# Nanobody mutations at a helix and loop of a Rufibacter STAS/SEC14 protein

The site on this target, a STAS/SEC14 domain-containing protein from Rufibacter, posed a problem of mixed chemistry. A helix presented aromatic rings among charges of both signs, and a neighboring loop offered hydrophobic side chains, lysines and backbone polar groups. A binder had to cover the greasy parts without stranding the polar ones away from water.

Target sequence: MDPVETESFKVLLNESHQIGILIWKREISLEECQQGLRELFYLLDEHELGKCLIDTNHRGELSSEAEEWEISLLQNDKLTFKAKELHIALLMSEEKYQKMIHDYSLDRVCKYNLPIKINYFTHNEEAMDWLIHEPPVNSK

Starting nanobody (VHH, 116 residues): QLQLVESGGGLVQAGGSMRLSCAASGTFRIYLMGWHRQAPGKQRELVAKIEFLIIDYDDSVKGRFTISRDNTKNTVYLQMNSLKVEDTAVYYCAAQTLEEESRVYWGQGTQVTVSS

The predicted pose of the binder on its target:
Amino acid sequence: MDPVETESFKVLLNESHQIGILIWKREISLEECQQGLRELFYLLDEHELGKCLIDTNHRGELSSEAEEWEISLLQNDKLTFKAKELHIALLMSEEKYQKMIHDYSLDRVCKYNLPIKINYFTHNEEAMDWLIHEPPVNSK
Amino acid sequence: QLQLVESGGGLVQAGGSMRLSCAASGTFRIYLMGWHRQAPGKQRELVAKIEFLIIDYDDSVKGRFTISRDNTKNTVYLQMNSLKVEDTAVYYCAAQTLEEESRVYWGQGTQVTVSS
């Protein structure tokens, strides 16, 4: 599959490991956020993928509107997956990672009714390694 | 371009069941399919939609209607159970594509009539 690329994002498939990849290239509007994520989700659906990486190093800070939209996707019981479980690796800057850990240290973890695992990384190799090896594949 | 062909409407008694189907043809990449309805004298309203990870229902049909999608046939279904007279309307299939995200494609509609 050829990559889908615009001024604001790039979406591609790592065929060796069946991982969908979304790279944010710069700061994005709500509309651009929706476009990039829709491209990623279509790729996940089309190839029945359960693994993706989202690189946010160059995205900057999301507007409140875009952040609320993203949260609404994850927090409701309306979500369905073709894959048994969806693993999302979020790649971010060290600064953002430290702020996130500080802010999310306690009972503010969002409750997901869905088989979604999200993990956070500052190095691409670690994010890819996690996606490739975790969780153990349930045979069948 | 994208064509939507609906089937399955008709007359049914209250409490009964009916299944609507909508097949999409064309080369466009569909990311959202759904059903809307328009009762006489009212505006067209969302009934149910499915977008990859998200299924959304109007509150009035939750628990009674089920939307599903068969990607191998590029077809969306609406299973309608426990039908009420209030469900009487023309039901329209809708789709949105990645190539033109601002445009909604519509079917011609199929009449569903629920008699008491």
């Amino acid at each position: 599959m050829d990559p889908v690329e615009t001024e604001s994002f790039k979406v591609l498939l790592n065929e060796s490991h069946q991982i969908g990849i979304l790279i944010w290239k710069r700061e994005i509007s709500l509309e651009e956020c929706q476009q990039g994520l829709r491209e990623l989700f279509y790729l996940l659906d089309e190839h029945e993928l359960g693994k993706c990486l989202i690189d946010t190093n160059h995205r900057g800070e999301l507007s409140s509107e875009a952040e609320e939209w993203e949260i609404s996707l994850l927090q409701n019981d309306k979500l369905t997956f073709k894959a048994k479980e969806l693993h999302i690796a979020l790649l971010m800057s060290e600064e953002k990672y430290q702020k996130m850990i500080h802010d999310y240290s306690l009972d503010r973890v969002c409750k997901y009714n869905l088989p979604i695992k999200i993990n956070y990384f500052t190095h691409n190799e670690e994010a890819m390694d996690w996606l490739i090896h975790e969780p153990p594949v349930n045979s069948k | 371009q994208l064509q939507l062909v609906e089937s399955g409407g008709g007359l049914v008694q209250a409490g009964g069941s009916m299944r609507l189907s909508c097949a999409a043809s064309g080369t466009f990449r569909i990311y959202l399919m759904g059903w809307h309805r328009q009762a006489p004298g009212k505006q067209r309203e969302l009934v149910a939609k499915i977008e990859f990870l998200i299924i959304d229902y109007d509150d009035s049909v939750k628990g009674r209607f089920t939307i599903s999608r068969d990607n191998t046939k590029n077809t969306v279904y609406l299973q309608m159970n426990s039908l009420k007279v209030e469900d009487t309307a023309v039901y329209y299939c809708a789709a949105q594509t990645l190539e033109e995200e601002s445009r909604v494609y519509w079917g011609q509609g199929t009449q569903v009539t629920v008699s008491s």

Nothing was assayed; all structures and effects on binding were computed. Numbering runs sequentially along each chain, not by an antibody scheme.

In the starting model, the binder's Arg29 and Glu51 formed salt bridges with target Glu39 and Arg38, respectively. Binder Tyr31, Phe52 and Leu98 lay against the helix, Leu53 through Ile55 met the loop, and framework Asn71 hydrogen-bonded to target Asp45. This design was the first incumbent, the running best against which a mutant was judged.

## Glu51Asp and Leu53Asp

Let's begin with Glu51Asp and Leu53Asp in CDR2, which together were predicted to hurt binding badly. Glu51 had paired with target Arg38, and Leu53 had rested on target Phe81; the mutant could not be placed reliably. A shorter acid may have fallen short of the arginine, and a carboxylate is a poor neighbor for a phenyl ring, but the two effects could not be separated.

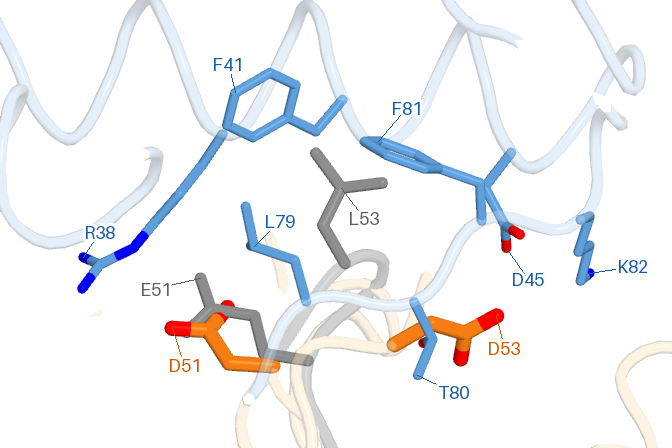
Glu51Asp and Leu53Asp laid onto the incumbent's pose near target Arg38 and Phe81, with old side chains gray, new ones orange and target residues blue. These views use one predicted model apiece and draw its polar contacts as dashes; the discussion ignores those that don't recur across predictions.

## Leu98Phe

Taken on its own, Leu98Phe in CDR3 appeared to disfavor modelled binding strongly. The leucine had nestled against target Arg38 and Tyr42, whereas phenylalanine gave no trustworthy complex. Both side chains are hydrophobic, so the larger, flatter ring was presumably the wrong shape for this spot.

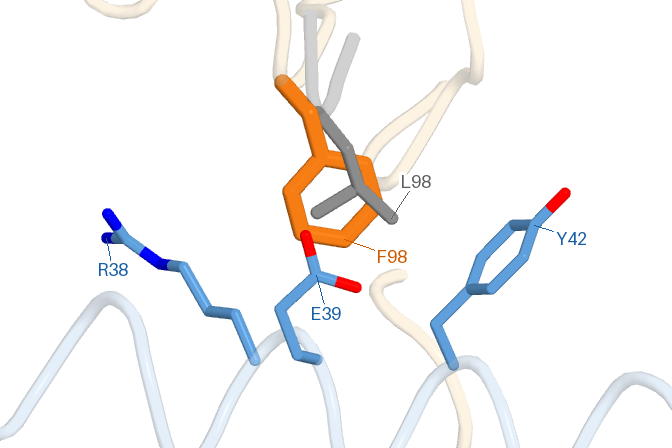
Leu98Phe beside target Arg38, Glu39 and Tyr42.

## Arg29Gly

In the calculations, Arg29Gly in CDR1 was predicted to weaken binding greatly. Arginine had done two jobs, pairing with target Glu39 and leaning on target Tyr42. Glycine has no side chain for either, which probably explained why the nanobody found no settled position.

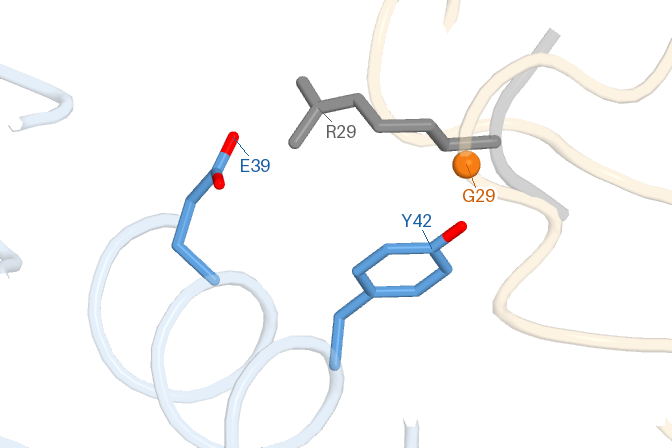
Arg29Gly overlaid on the incumbent's pose, with target Glu39 and Tyr42.

## Arg29Gln

For Arg29Gln, the call was that predicted binding fell steeply, and again the placement was uncertain. Glutamine is polar and fairly long, but it is neutral and shorter than arginine. That suggested that hydrogen-bonding capacity alone could not replace the salt bridge to target Glu39 and the contact with target Tyr42.

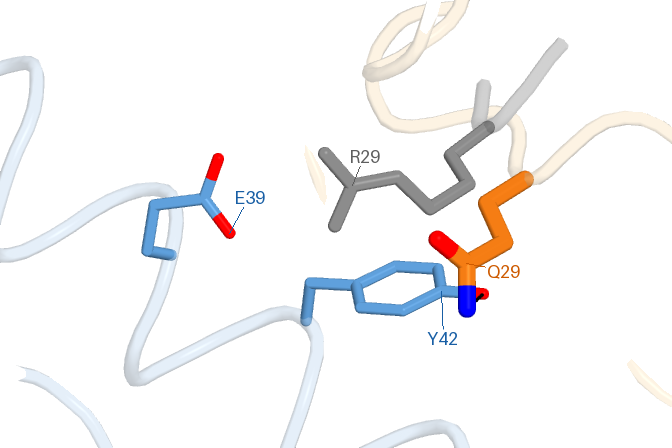
Arg29Gln next to target Glu39 and Tyr42.

## Phe52Ile

Consider Phe52Ile in CDR2. It was predicted to help binding, and this mutant became the incumbent. Phenylalanine had touched only target Phe41, while isoleucine reached target Asp45 and Phe81 as well. Nearby, binder Ile50 came against target Thr80, and binder Glu51 and Leu53 gained backbone hydrogen bonds with that threonine. The smaller side chain seemed to let CDR2 settle closer to the target loop.

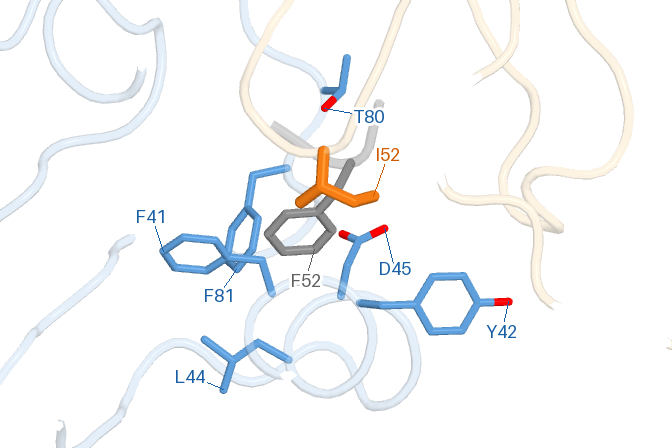
Phe52Ile among target Phe41, Asp45, Thr80 and Phe81.

## Leu98Tyr and Glu101Tyr

Taken as a pair, Leu98Tyr and Glu101Tyr in CDR3 appeared highly unfavorable for computed binding. In the new incumbent, Leu98 lay against target Arg38 and Tyr42, and Glu101 touched target Gln35. No dependable arrangement emerged with the tyrosines. This echoed phenylalanine at position 98, although removing an acid near the target arginine may also have mattered.

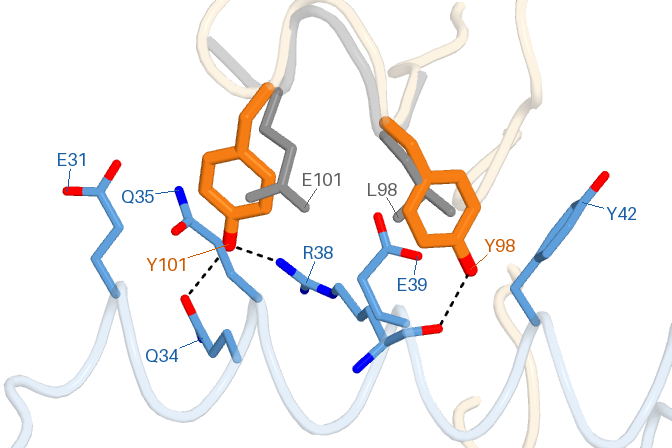
Leu98Tyr and Glu101Tyr with target Gln35, Arg38 and Tyr42.

## Glu51Asn and Ile55Asp

The CDR2 mutations Glu51Asn and Ile55Asp were predicted to weaken binding severely. Glu51 had made a salt bridge to target Arg38 and a backbone hydrogen bond with target Thr80. Ile55 had lain against target Lys78 and Thr80, with a backbone hydrogen bond to target Asn76. The mutant's contacts could not be assigned, and either the lost charge pair or the lost hydrophobic surface might have been responsible.

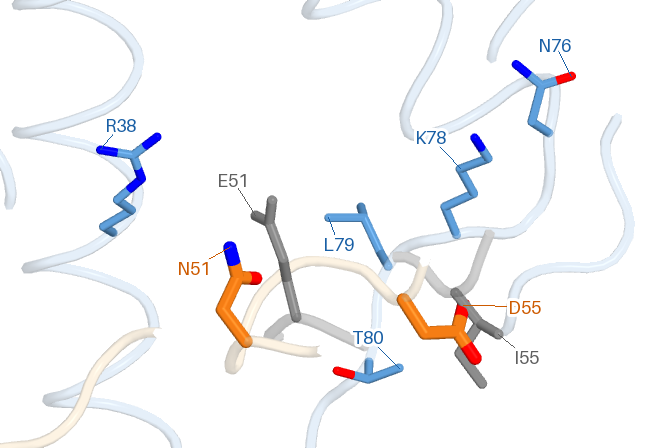
Glu51Asn and Ile55Asp near target Arg38, Asn76, Lys78 and Thr80.

## Tyr31Ser and Leu98Val

The verdict on Tyr31Ser in CDR1 with Leu98Val in CDR3 was a large drop in predicted binding. Both original residues had pressed against target Arg38, with Tyr31 also hydrogen-bonding to it and Leu98 also touching target Tyr42. The mutant had no well-defined binding mode, plausibly because two smaller side chains left the arginine poorly covered.

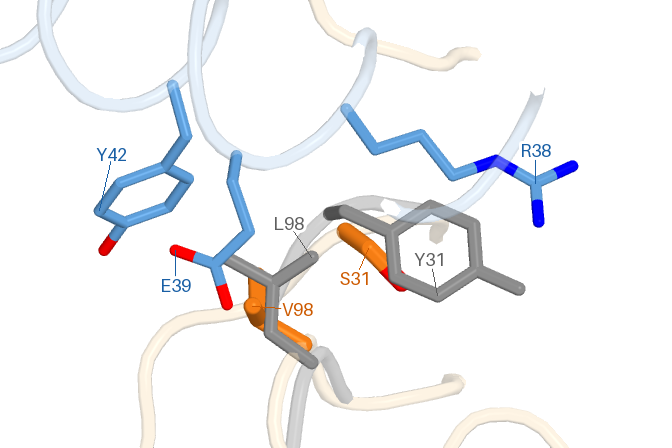
Tyr31Ser and Leu98Val laid onto the incumbent's pose by target Arg38, Glu39 and Tyr42.

## Leu98Glu

Let's turn to Leu98Glu, which was predicted to hurt binding greatly. An acid might have looked attractive beside target Arg38, but no credible complex resulted. Leucine's nonpolar contact with that arginine and target Tyr42 was probably worth more than a charge, which would be costly to bury and could be repelled by target Glu39.

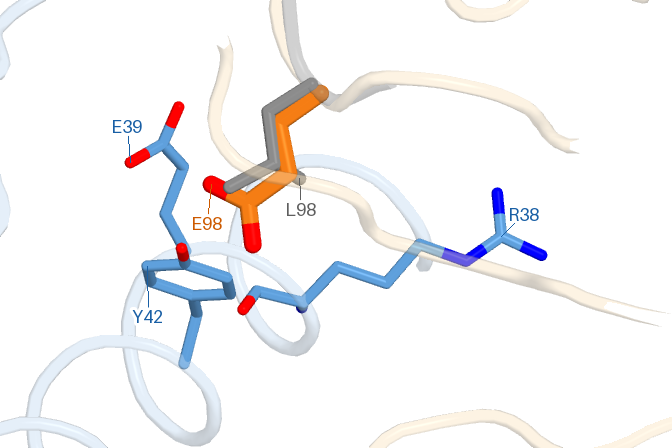
Leu98Glu superposed on the incumbent's pose, with target Arg38, Glu39 and Tyr42.

## Ile52Asn and Asp56Gln

Taken together, Ile52Asn and Asp56Gln in CDR2 appeared to favor modelled binding, and both were carried forward in a new incumbent. Where isoleucine had touched target Phe41, Asp45 and Phe81, asparagine lay against target Phe41 and Tyr42 and hydrogen-bonded to the backbone of target Arg38. Asp56 had lacked a consistent partner, while Gln56 met target Leu79.

The nanobody also shifted. Its Leu53 gained contacts with target Leu44 and Asp45 and a main-chain hydrogen bond with the backbone of target Lys82. In exchange, binder Tyr31 lost its hydrogen bond to target Arg38, and binder Ile50 and Glu51 lost their links to target Thr80. The new seating apparently outweighed those losses, but neither mutation could be credited alone.

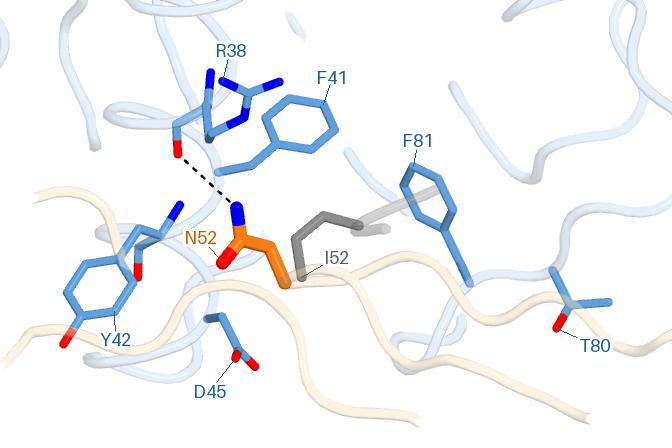
Ile52Asn with target Arg38, Phe41, Tyr42, Asp45 and Phe81.

## Tyr31Phe

In the calculations, Tyr31Phe was predicted to leave binding about unchanged, so the incumbent kept its tyrosine. Either ring rested against target Arg38. With the hydrogen bond from this CDR1 position already absent in the shifted pose, the hydroxyl seemed to contribute little.

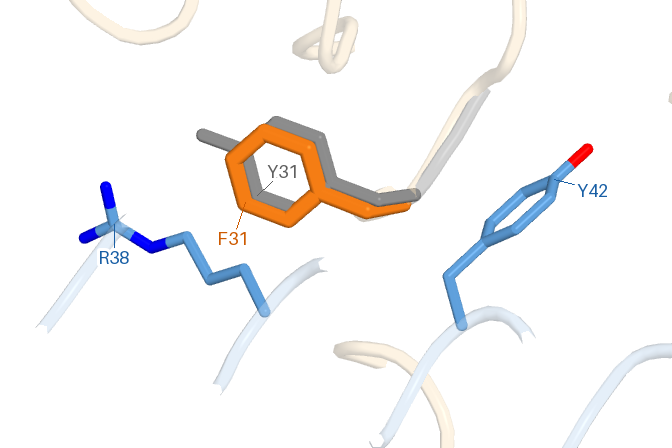
Tyr31Phe beside target Arg38 and Tyr42.

## Arg29Met and Tyr31Val

For Arg29Met with Tyr31Val, predicted binding was sharply down. Arg29 had engaged target Glu39 and Tyr42, and Tyr31 had covered target Arg38; the altered CDR1 left the complex unresolved. Methionine keeps much of arginine's length without its charge, and valine lacks a broad ring face, so both losses could have contributed.

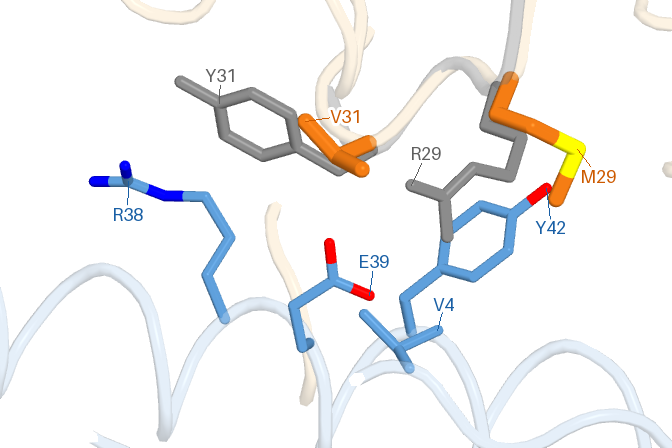
Arg29Met and Tyr31Val laid onto the incumbent's pose near target Arg38, Glu39 and Tyr42.

## Asn52Val and Gln56Asp

Now take Asn52Val with Gln56Asp. The pair was predicted to hurt binding, and the incumbent stood. Valine touched target Phe41 and Phe81 but lacked asparagine's contact with target Tyr42 and its hydrogen bond to the backbone of target Arg38. The restored Asp56 let go of target Leu79.

The pose moved again. Binder Tyr31 and Glu51 recovered their hydrogen bonds to target Arg38 and Thr80, while binder Leu53 traded target Leu44, Asp45 and Lys82 for target Leu73. This partial reversal supported the idea that Asn52 and Gln56 favored the incumbent's seating, without showing which mattered more.

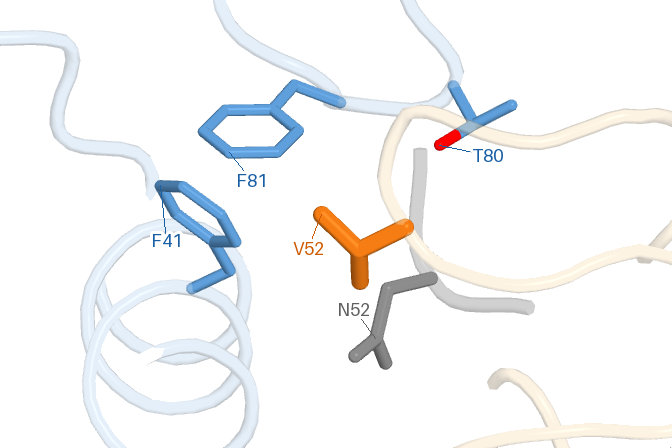
Asn52Val near target Phe41, Thr80 and Phe81, with the incumbent laid onto the mutant's pose.

## Leu98Gln and Glu101Asn

As a pair, Leu98Gln and Glu101Asn appeared to disfavor computed binding strongly. Leu98 had contacted target Arg38, Glu39 and Tyr42; glutamine kept the tyrosine contact and hydrogen-bonded to the arginine. Glu101 had made a hydrogen bond to target Gln35 and a salt bridge with target Arg38, whereas asparagine merely rested against the latter. The new hydrogen bond apparently could not repay the combined loss of nonpolar fit and the acid's interactions.

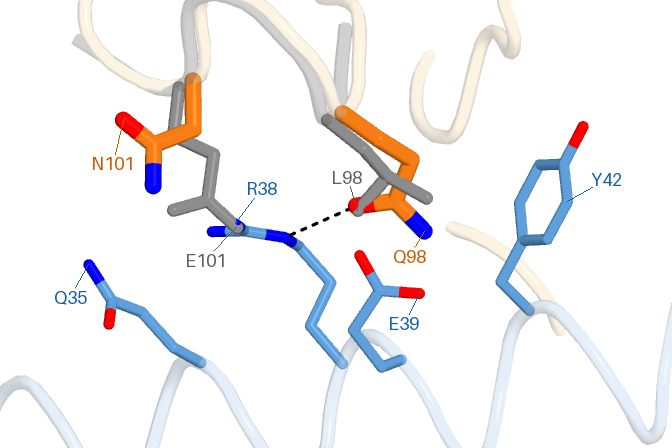
Leu98Gln and Glu101Asn with target Gln35, Arg38, Glu39 and Tyr42.

## Leu53Tyr and Leu98Ile

Leu53Tyr in CDR2 and Leu98Ile in CDR3 were predicted to weaken binding greatly. Leu53 had fitted against target Phe41, Leu44 and Asp45 while pairing backbones with target Lys82, and Leu98 had covered target Arg38, Glu39 and Tyr42. The mutant could not be positioned with any assurance. Tyrosine may have been too bulky, or isoleucine branched too near the backbone, but there were no new contacts to decide the matter.

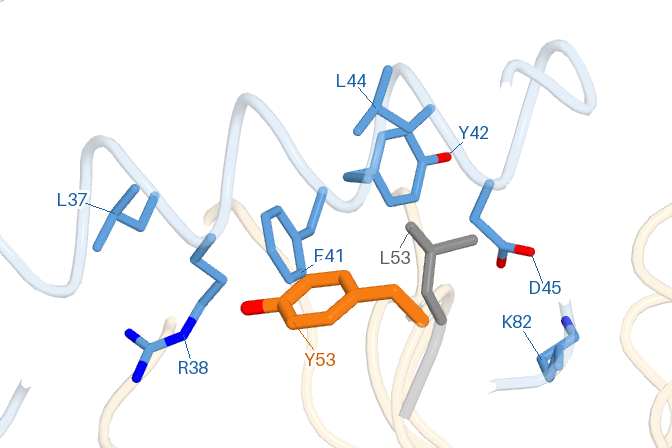
Leu53Tyr overlaid on the incumbent's pose among target Phe41, Leu44, Asp45 and Lys82.

## Tyr31Asp

The call on Tyr31Asp was a steep fall in predicted binding. The ring had lain against target Arg38, and aspartate, despite its complementary charge, yielded no convincing complex. Set beside the tolerated phenylalanine, this suggested that position 31 served mainly to give the arginine an aromatic face.

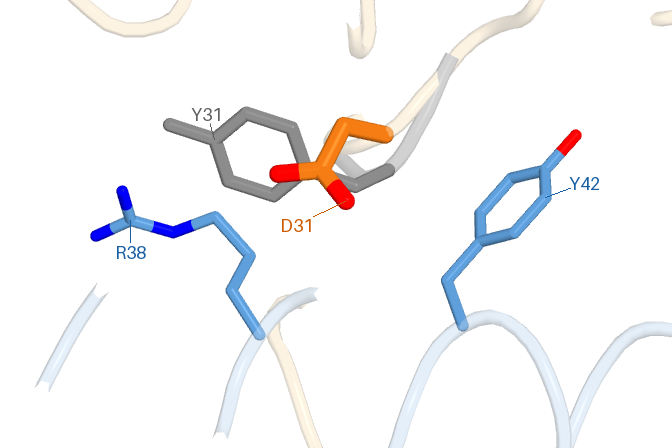
Tyr31Asp laid onto the incumbent's pose beside target Arg38 and Tyr42.

## Arg29Lys and Ile54Thr

Let's look at Arg29Lys in CDR1 with Ile54Thr in CDR2, which were predicted to hurt binding badly. Arg29 had held target Glu39 and Tyr42, and Ile54 had sat among target Phe41, Leu79 and Phe81. The mutant's orientation was left undetermined. Lysine keeps the charge but lacks the flat guanidinium, while threonine brings a hydroxyl to a greasy cluster, so either could have been at fault.

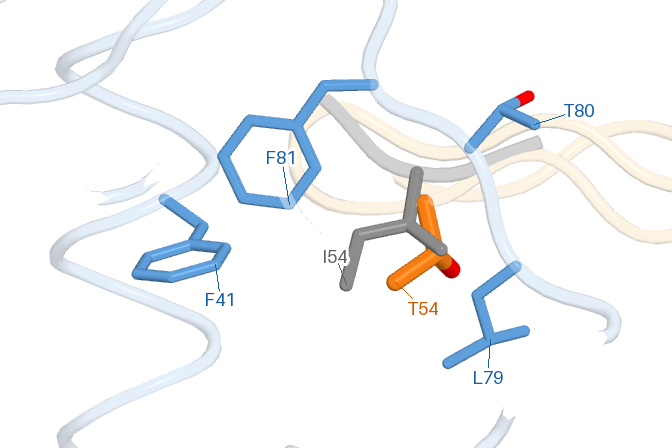
Ile54Thr superposed on the incumbent's pose among target Phe41, Leu79 and Phe81.

## The best design and what the target wants

The best of the series was the Ile52Asn and Asp56Gln mutant, which differed from the start by Phe52Asn and Asp56Gln. Its predicted binding was far better than the starting design's, although the modelled interface carried only moderate confidence.

Final sequence: QLQLVESGGGLVQAGGSMRLSCAASGTFRIYLMGWHRQAPGKQRELVAKIENLIIQYDDSVKGRFTISRDNTKNTVYLQMNSLKVEDTAVYYCAAQTLEEESRVYWGQGTQVTVSS

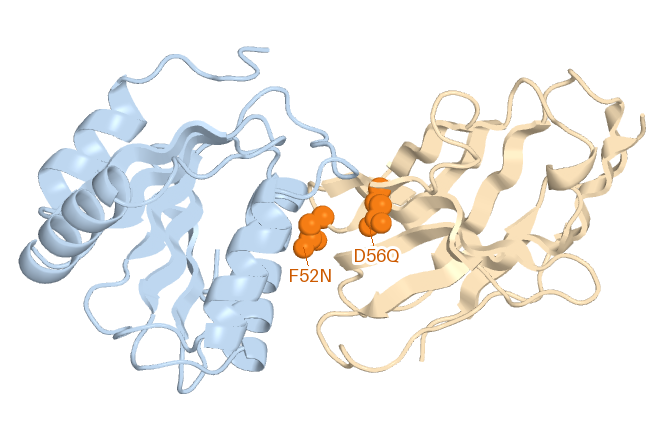
The whole final complex, with the target pale blue, the binder pale orange and the side chains that differ from the start as orange spheres.

Along the target helix, the predictions favored a binder that surrounded target Arg38, with an aromatic ring at position 31, leucine at 98, and glutamates at 51 and 101, though those acids were only ever changed alongside other residues. They also favored arginine at binder position 29, to pair with target Glu39 and lie against target Tyr42.

In CDR2, the preferred combination was Asn52, reaching the helix backbone, with Gln56 against target Leu79. Aliphatic residues at binder positions 53 and 54 covered the patch of target Phe41, Leu44, Leu79 and Phe81, while the backbones of binder Leu53 and Ile55 paired with those of target Lys82 and Thr80. Framework Asp59 and Asn71 added polar links to target Lys78 and Asp45, but were never varied.

The predictions argued most directly against glycine or glutamine at binder position 29, phenylalanine at 52 or 98, and an acid at 31 or 98. Paired mutations also cast doubt on polar replacements at 53 through 55. Above all, they favored keeping the binder's salt bridges while giving target Arg38 well-shaped nonpolar surface, which an extra opposite charge did not replace.